Biochemist: The target is molybdopterin-guanine dinucleotide biosynthesis protein B from Bacillales: MKKNCSILQIVGFQNSGKTTLTEKLIKRTKQHGLVVAAIKHHGHGGVPEIEVNSKDSIRHLNAGAIISSVEGEGVLQLRTNIKNWDLKKTIELYRFFSTNVILVEGYKRESYPKVVLIRDESDLTLLDTLTNIKCVISHFELQKNRVVEYPVFHLEDEQNYIEFLINEIVKQKSGED

The starting minibinder is: MRLLEEIEEIYRRYGRRYNFFYGKVGGEWYRFTRVKNGIYYSRISEEKVRRYRKKYPRRFFELRRR

This is the structural model for those sequences.
């Protein structure tokens, strides 16, 4: 069974355009015939909002179950109560679905390949703490010296940075490297 | 001195001590940000200069004549 799955994080502060870029990458990845999944970190703390039709699943968890699910008409809702859940577990869970590409919105401290969106000059210190940056997309004219080896794109340069990111995704998926 | 040379010189002078600073190059103010061994820089508006000078008064530099 094939085990390779490309992972790309989309990282930036609030209102940097993460969701918009993620949606565009989902569409373009699907157009390349890949099975794409997405993960989003709930960055404001607390539990994500509860779906209306999940009352029994919540009762299972309150009684001590670590996982409860509800399925109907091929739609699965799965809810966990596991204190140490992390991104690795979600990625491992997603491998059950034979995904080729997982796009991860957030989780900026993780070390997967990432694109970083920069809103203004004060965001730039974020880049010092991040690893495995493949490119930066900037809302403003931003220059770098030659020591910075990954490309910097302007937000308006969409054709170029989308093509760059798709190539990164496809290269990673094909690699048994 | 050319613009790129001034950028490199002001960064060489202050970039080891500061992870970011504001430097005047070619008559314009720039924000300089160190990332690992590289730098990012961008011109900033006069409105941002006034705001950031209040917040970071000790991070504003100009090259001095020799």
């Amino acid at each position: 069974m094939k085990k390779n799955c490309s992972i790309l994080q989309i990282v930036g502060f609030q209102n940097s355009g993460k969701t918009t870029l993620t949606e565009k990458l989902i569409k373009r990845t699907k157009q390349h015939g890949l099975v794409v999944a997405a993960i989003k970190h709930h960055g404001h703390g607390g539990v994500p909002e509860i779906e209306v039709n999940s009352k029994d699943s919540i009762r299972h968890l309150n009684a001590g179950a670590i996982i409860s699910s509800v399925e109907g008409e091929g739609v699965l809702q799965l809810r966990t109560n596991i204190k140490n859940w992390d991104l690795k577990k979600t990625i491992e869970l997603y491998r059950f679905f034979s995904t080729n590409v997982i796009l991860v919105e957030g989780y900026k401290r993780e070390s997967y390949p990432k694109v970083v969106l920069i809103r203004d000059e004060s965001d730039l210190t974020l880049l010092d703490t991040l690893t495995n940056i493949k490119c930066v997309i900037s809302h403003f004219e931003l220059q770098k010296n030659r020591v910075v080896e990954y490309p910097v794109f302007h937000l308006e340069d969409e054709q170029n940075y989308i093509e760059f990111l798709i190539n990164e995704i496809v290269k990673q998926k094909s690699g048994e490297d | 001195m050319r613009l790129l040379e001034e950028i490199e010189e002001i960064y060489r002078r202050y970039g080891r001590r500061y992870n970011f600073f504001y430097g005047k190059v070619g008559g314009e103010w720039y924000r300089f940000t160190r990332v690992k061994n590289g730098i990012y820089y961008s011109r900033i508006s006069e409105e941002k200069v006034r705001r950031y000078r209040k917040k970071y008064p000790r991070r504003f530099f100009e090259l001095r004549r020799r």

Structural biologist: Every structure and binding outcome here is a prediction, with no measured affinity behind it.

Biochemist: The first candidate changes the binder by R31M, R34F and S42T. What happens?

Structural biologist: R31 hydrogen-bonds to the backbone of target E121, R34 grazes target D128, and S42 rests against target F140 and L142. The combination is strongly disfavored by the calculation. No reliable binding arrangement emerges, and no single substitution can be blamed.

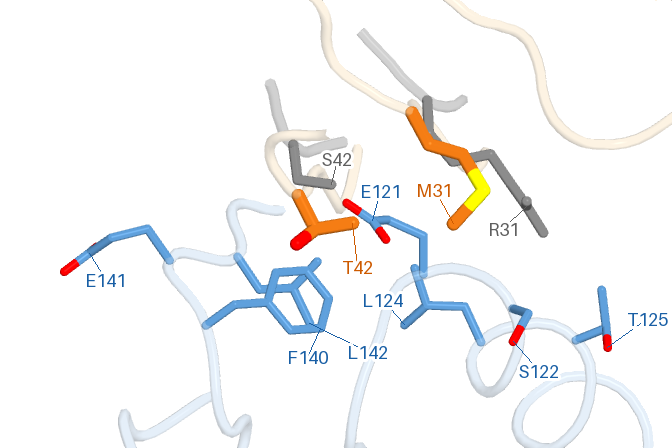
R31M and S42T overlaid on the parent's pose near target E121, F140 and L142, with old side chains gray, new ones orange and target residues blue. Only one of the repeated predictions is pictured each time, with dashes for its possible hydrogen bonds; some don't hold up in repeat predictions, and the text doesn't count them.

Biochemist: What about E8L, R34Q and V35S?

Structural biologist: E8 has no consistent target contact, R34 skims target D128, and loop residue V35 leans on target L127 and D128. This candidate scores below the parent, our best design so far. Its placement is uncertain, though losing valine's hydrophobic contact may contribute.

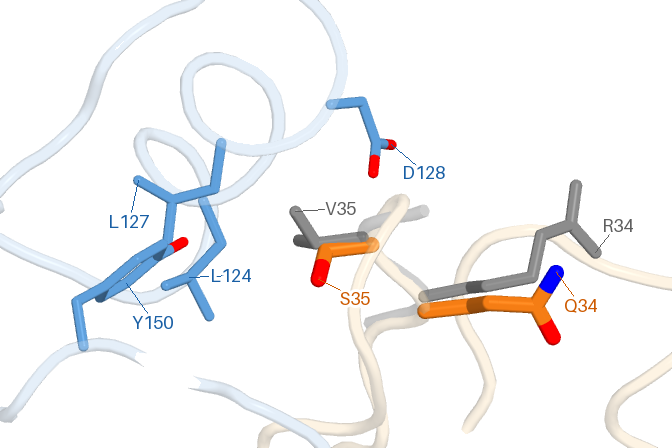
V35S and R34Q near target L127 and D128.

Biochemist: And N37M with Y41N?

Structural biologist: N37 brushes target V147. Y41, on the binder's third strand, pairs its backbone with target Q143 and lies against target Q143 and K144. The pair is predicted to be strongly deleterious. The model finds no dependable pose; asparagine may support strand pairing poorly.

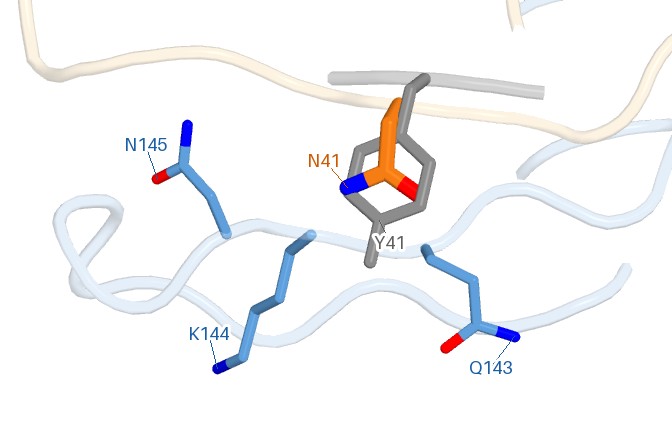
Y41N beside target Q143, K144 and N145.

Biochemist: What does Y40F do alone?

Structural biologist: Y40, on that same strand, sits among target L124, L127, L142, K144, V148, Y150 and V152, hydrogen-bonding to Y150. The substitution is strongly favored, and this candidate becomes the parent. Phenylalanine keeps those neighbors without the hydrogen bond. In this largely hydrophobic pocket, burying a hydroxyl probably costs more than the bond repays.

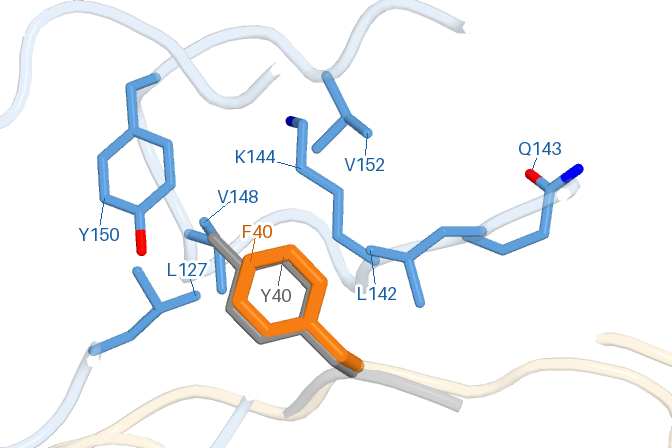
Y40F among target L127, L142, V148, Y150 and V152.

Biochemist: How does N19R fare?

Structural biologist: N19 lies in a loop without a stable target partner. The substitution is predicted to be neutral and is not kept. Arginine forms a salt bridge with target D128, but lost hydration and flexibility may cancel the attraction.

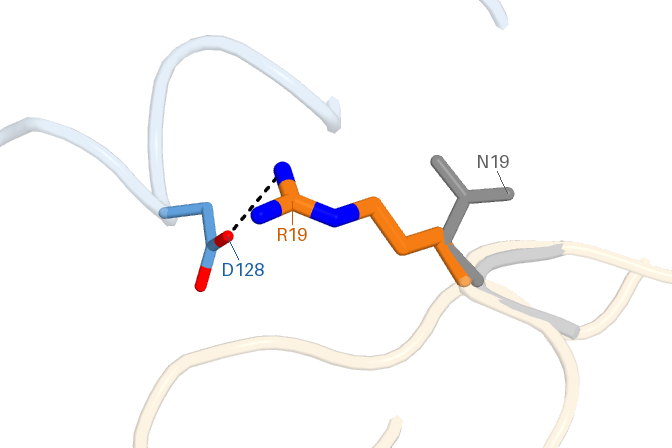
N19R with target D128.

Biochemist: Suppose R31M, F40M and K48R come together?

Structural biologist: R31 touches target E121, helical K48 forms a salt bridge with it, and F40 fills the pocket. This candidate scores far below the parent. R48 keeps the bridge, but M40 loses target L124 and V148, and binder K36 loses its backbone hydrogen bond to target D128. Flexible methionine may fill the pocket less well than a ring, though its effect is not isolated.

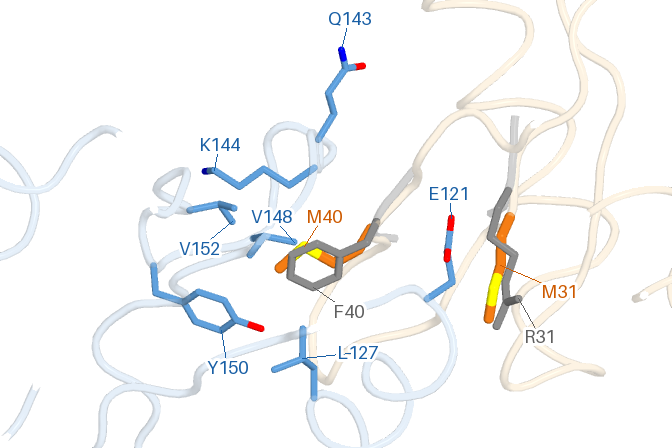
F40M and R31M with target E121, L127, V148 and Y150.

Biochemist: And R31Q by itself?

Structural biologist: R31 reaches from the second strand to target E121. The calculation disfavors this substitution. Glutamine still touches that glutamate, and binder E8 gains a salt bridge with target R146, so the contacts don't explain the drop. Losing positive charge near an acidic residue might.

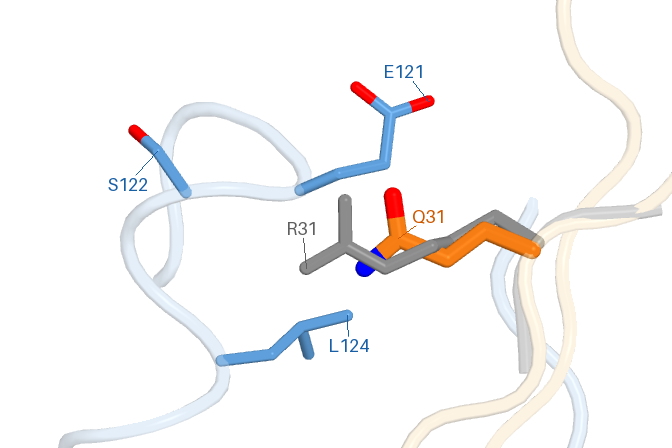
R31Q near target E121, S122 and L124.

Biochemist: What about E8K, R34A and N37K?

Structural biologist: The original residues only graze target N145, D128 and V147, respectively. Together the substitutions are predicted to be strongly deleterious. K8 has no lasting contact, A34 and K37 stay marginal, and contacts with target E121 actually increase. The interface offers no clear explanation.

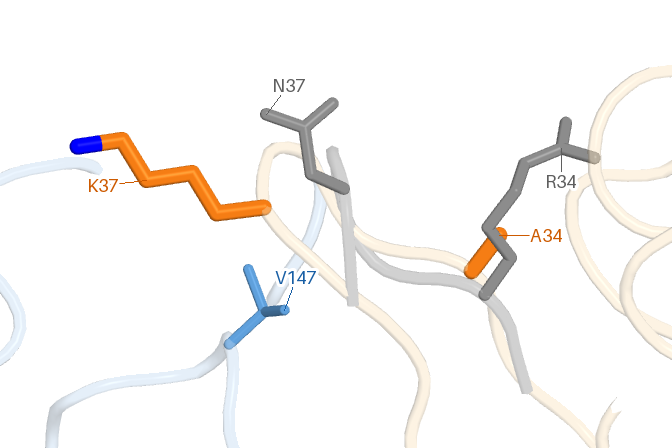
N37K and R34A with target V147.

Biochemist: How do K36E, F40M and S42G do?

Structural biologist: K36's backbone hydrogen-bonds to target D128, F40 occupies the pocket, and S42 meets target F140. The candidate is heavily disfavored and has no trustworthy pose. Charge repulsion near target D128, a missing ring and a strand loosened by glycine are all possible causes.

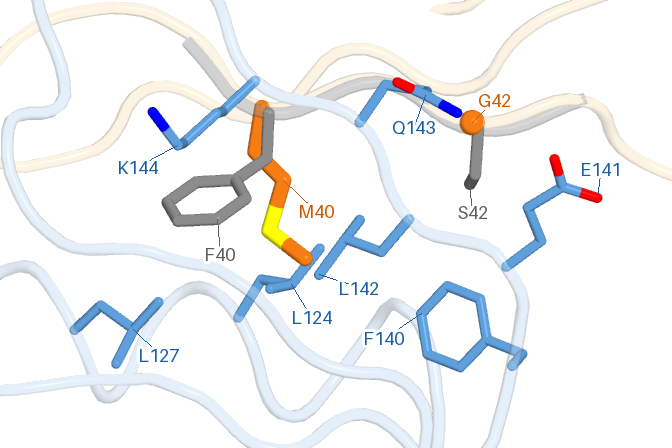
F40M and S42G overlaid on the parent's pose near target L124, L127, F140 and L142.

Biochemist: What comes of L3K, N19R and I39F?

Structural biologist: L3 and N19 lack persistent target contacts, while I39 lies against target N145 and bonds to it through the backbone. This candidate scores above the parent and replaces it. F39 preserves those interactions, R19 bridges to target D128, and K3 remains unengaged. Binder I44 and K48 also settle against target E121. Since N19R alone is neutral, the other substitutions probably contribute, but their shares are unresolved.

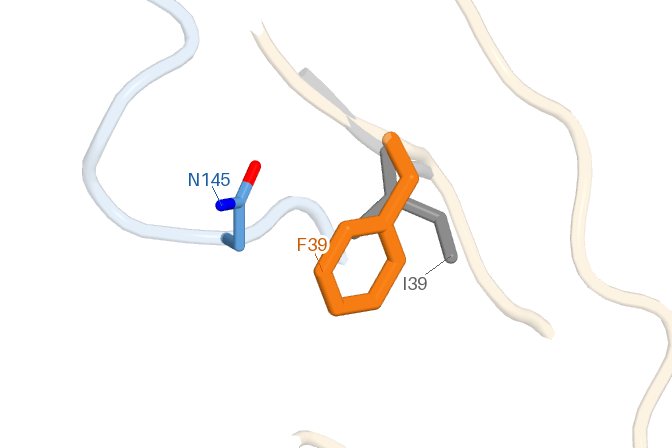
I39F beside target N145.

Biochemist: And R19K, R31Q and F40Y?

Structural biologist: R19 pairs with target D128, R31 touches target E121, and F40 sits in the pocket. The calculation strongly disfavors the set. K19 and Q31 keep their partners, while Y40 regains the hydrogen bond to target Y150 but loses target L124 and V148. This fits the single-substitution preferences for F40 and R31.

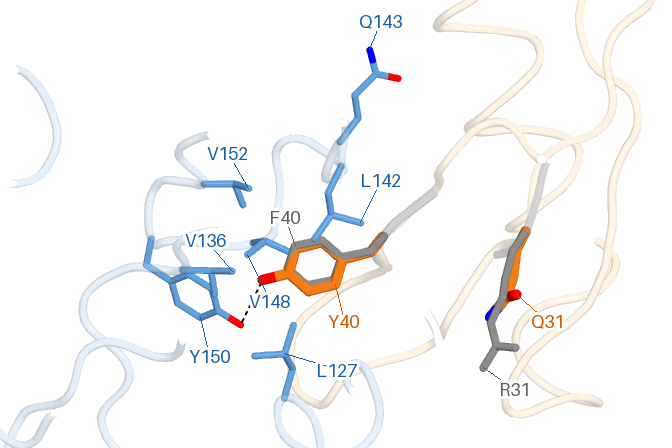
F40Y and R31Q with target L127, L142, V148 and Y150.

Biochemist: What does S42F do?

Structural biologist: S42, on the third strand, contacts target F140. The substitution is predicted to be deleterious. The ring also reaches target E121 and L142, but binder F40 loses target L124, and contacts around target E121 rearrange. The added bulk may disturb the neighboring fit.

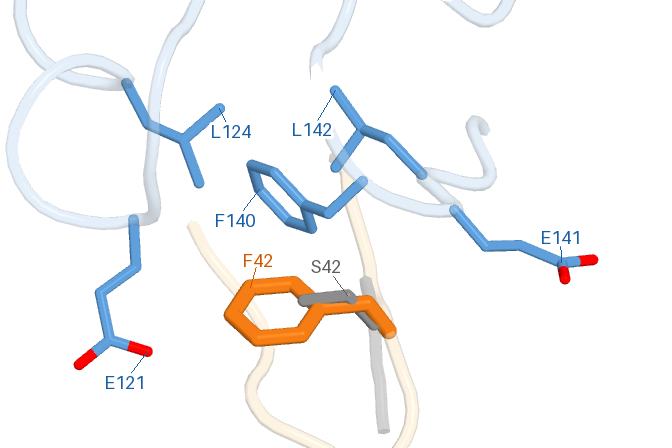
S42F among target E121, L124, F140 and L142.

Biochemist: How about R31L with Y41I?

Structural biologist: R31 meets target E121, and Y41 lies across target Q143 and K144. This pair scores far below the parent. L31 maintains its contact and I41 keeps the backbone pairing, but the tyrosine's side-chain contacts disappear. Losing either the aromatic surface or the positive charge could matter.

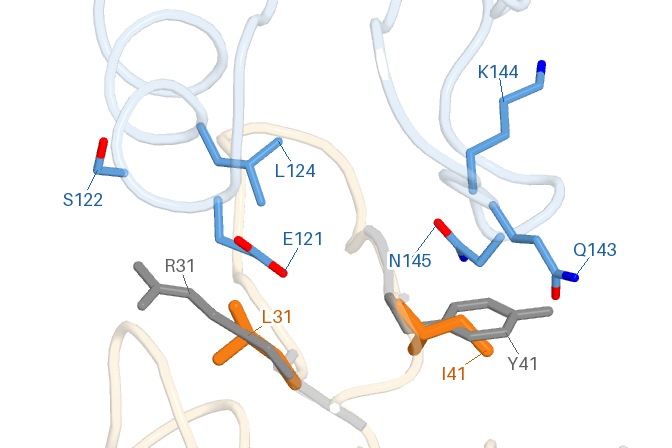
Y41I and R31L with target E121, Q143 and K144.

Biochemist: And N37F with S42T?

Structural biologist: N37 brushes target V147 and V148, and S42 touches target F140. The pair is predicted to be beneficial, and both carry forward. F37 remains peripheral. T42 keeps its contact and adds a hydrogen bond to the backbone of target E141, while binder Y52 gains one to target E121. Threonine is compact and suits strands, which may help, but it cannot take sole credit.

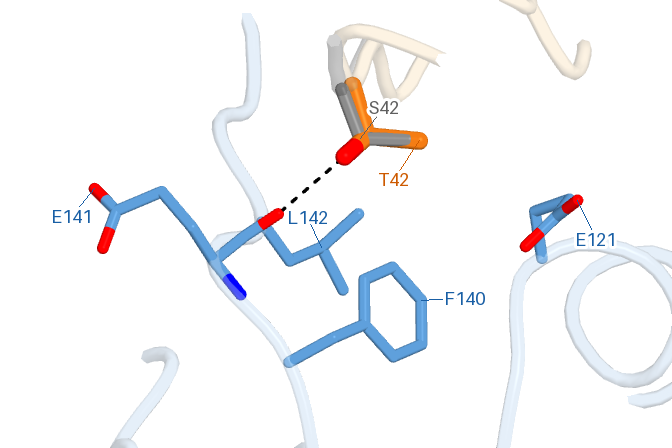
S42T near target E121, F140, E141 and L142.

Biochemist: What happens with F39L and F40Y?

Structural biologist: F39 pairs with target N145, beside F40 in the pocket. This candidate is strongly disfavored. L39 retains the pairing, while Y40 hydrogen-bonds to target Y150 and loses target V152. Binder T33 also loses target T125. The buried hydroxyl is again a likely cost, although leucine may contribute.

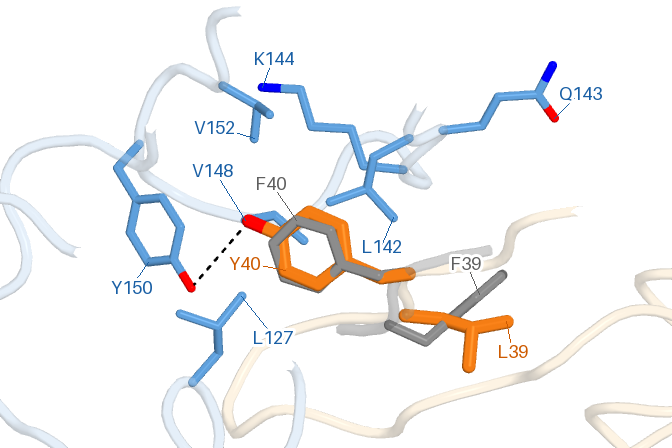
F40Y and F39L with target L127, L142, Y150 and V152.

Biochemist: What about R31Q, Y52K and E62R?

Structural biologist: R31 touches target E121, helical Y52 hydrogen-bonds to it, and E62 has no regular target contact. The candidate scores about level with the parent, which stays. Q31 bonds to the backbone of target E121 and K52 forms a salt bridge with its side chain, while binder F40 loses target L124. Lysine may compensate for the charge removed by R31Q.

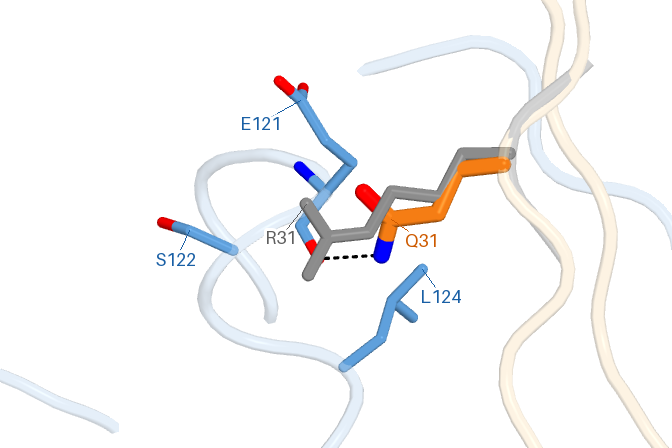
R31Q beside target E121, S122 and L124.

Biochemist: Which design is best overall?

Structural biologist: The one carrying L3K, N19R, N37F, I39F, Y40F and S42T. It scores far above the start, with a confidently predicted interface: MRKLEEIEEIYRRYGRRYRFFYGKVGGEWYRFTRVKFGFFYTRISEEKVRRYRKKYPRRFFELRRR

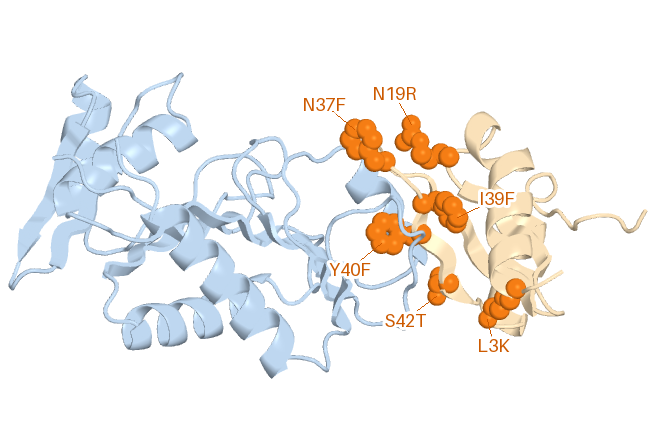
The whole final complex, with the target pale blue, the binder pale orange and side chains that differ from the start as orange spheres.

Biochemist: So what does this target want from a binder?

Structural biologist: The predictions favor a strand whose backbone pairs with target N145 and Q143 through binder positions 39 and 41. Between them, phenylalanine at 40 fills the hydrophobic pocket, the clearest single gain. Phenylalanine at 39, tyrosine at 41 and a compact threonine at 42 are also favored, though that evidence comes from combined substitutions.

Around this strand, binder T33 and V35 cover target L124 and L127, and binder K36 hydrogen-bonds to target D128 and L130. The calculation favors positive or hydrogen-bonding side chains near target E121, supplied by binder R31, K48 and Y52. A salt bridge from binder position 19 to target D128 is neutral by itself.

The predictions argue against tyrosine at binder position 40, a bulky ring at 42 and uncompensated loss of charge at 31. Less directly, they disfavor methionine at 40, serine at 35 and losing the ring at 41.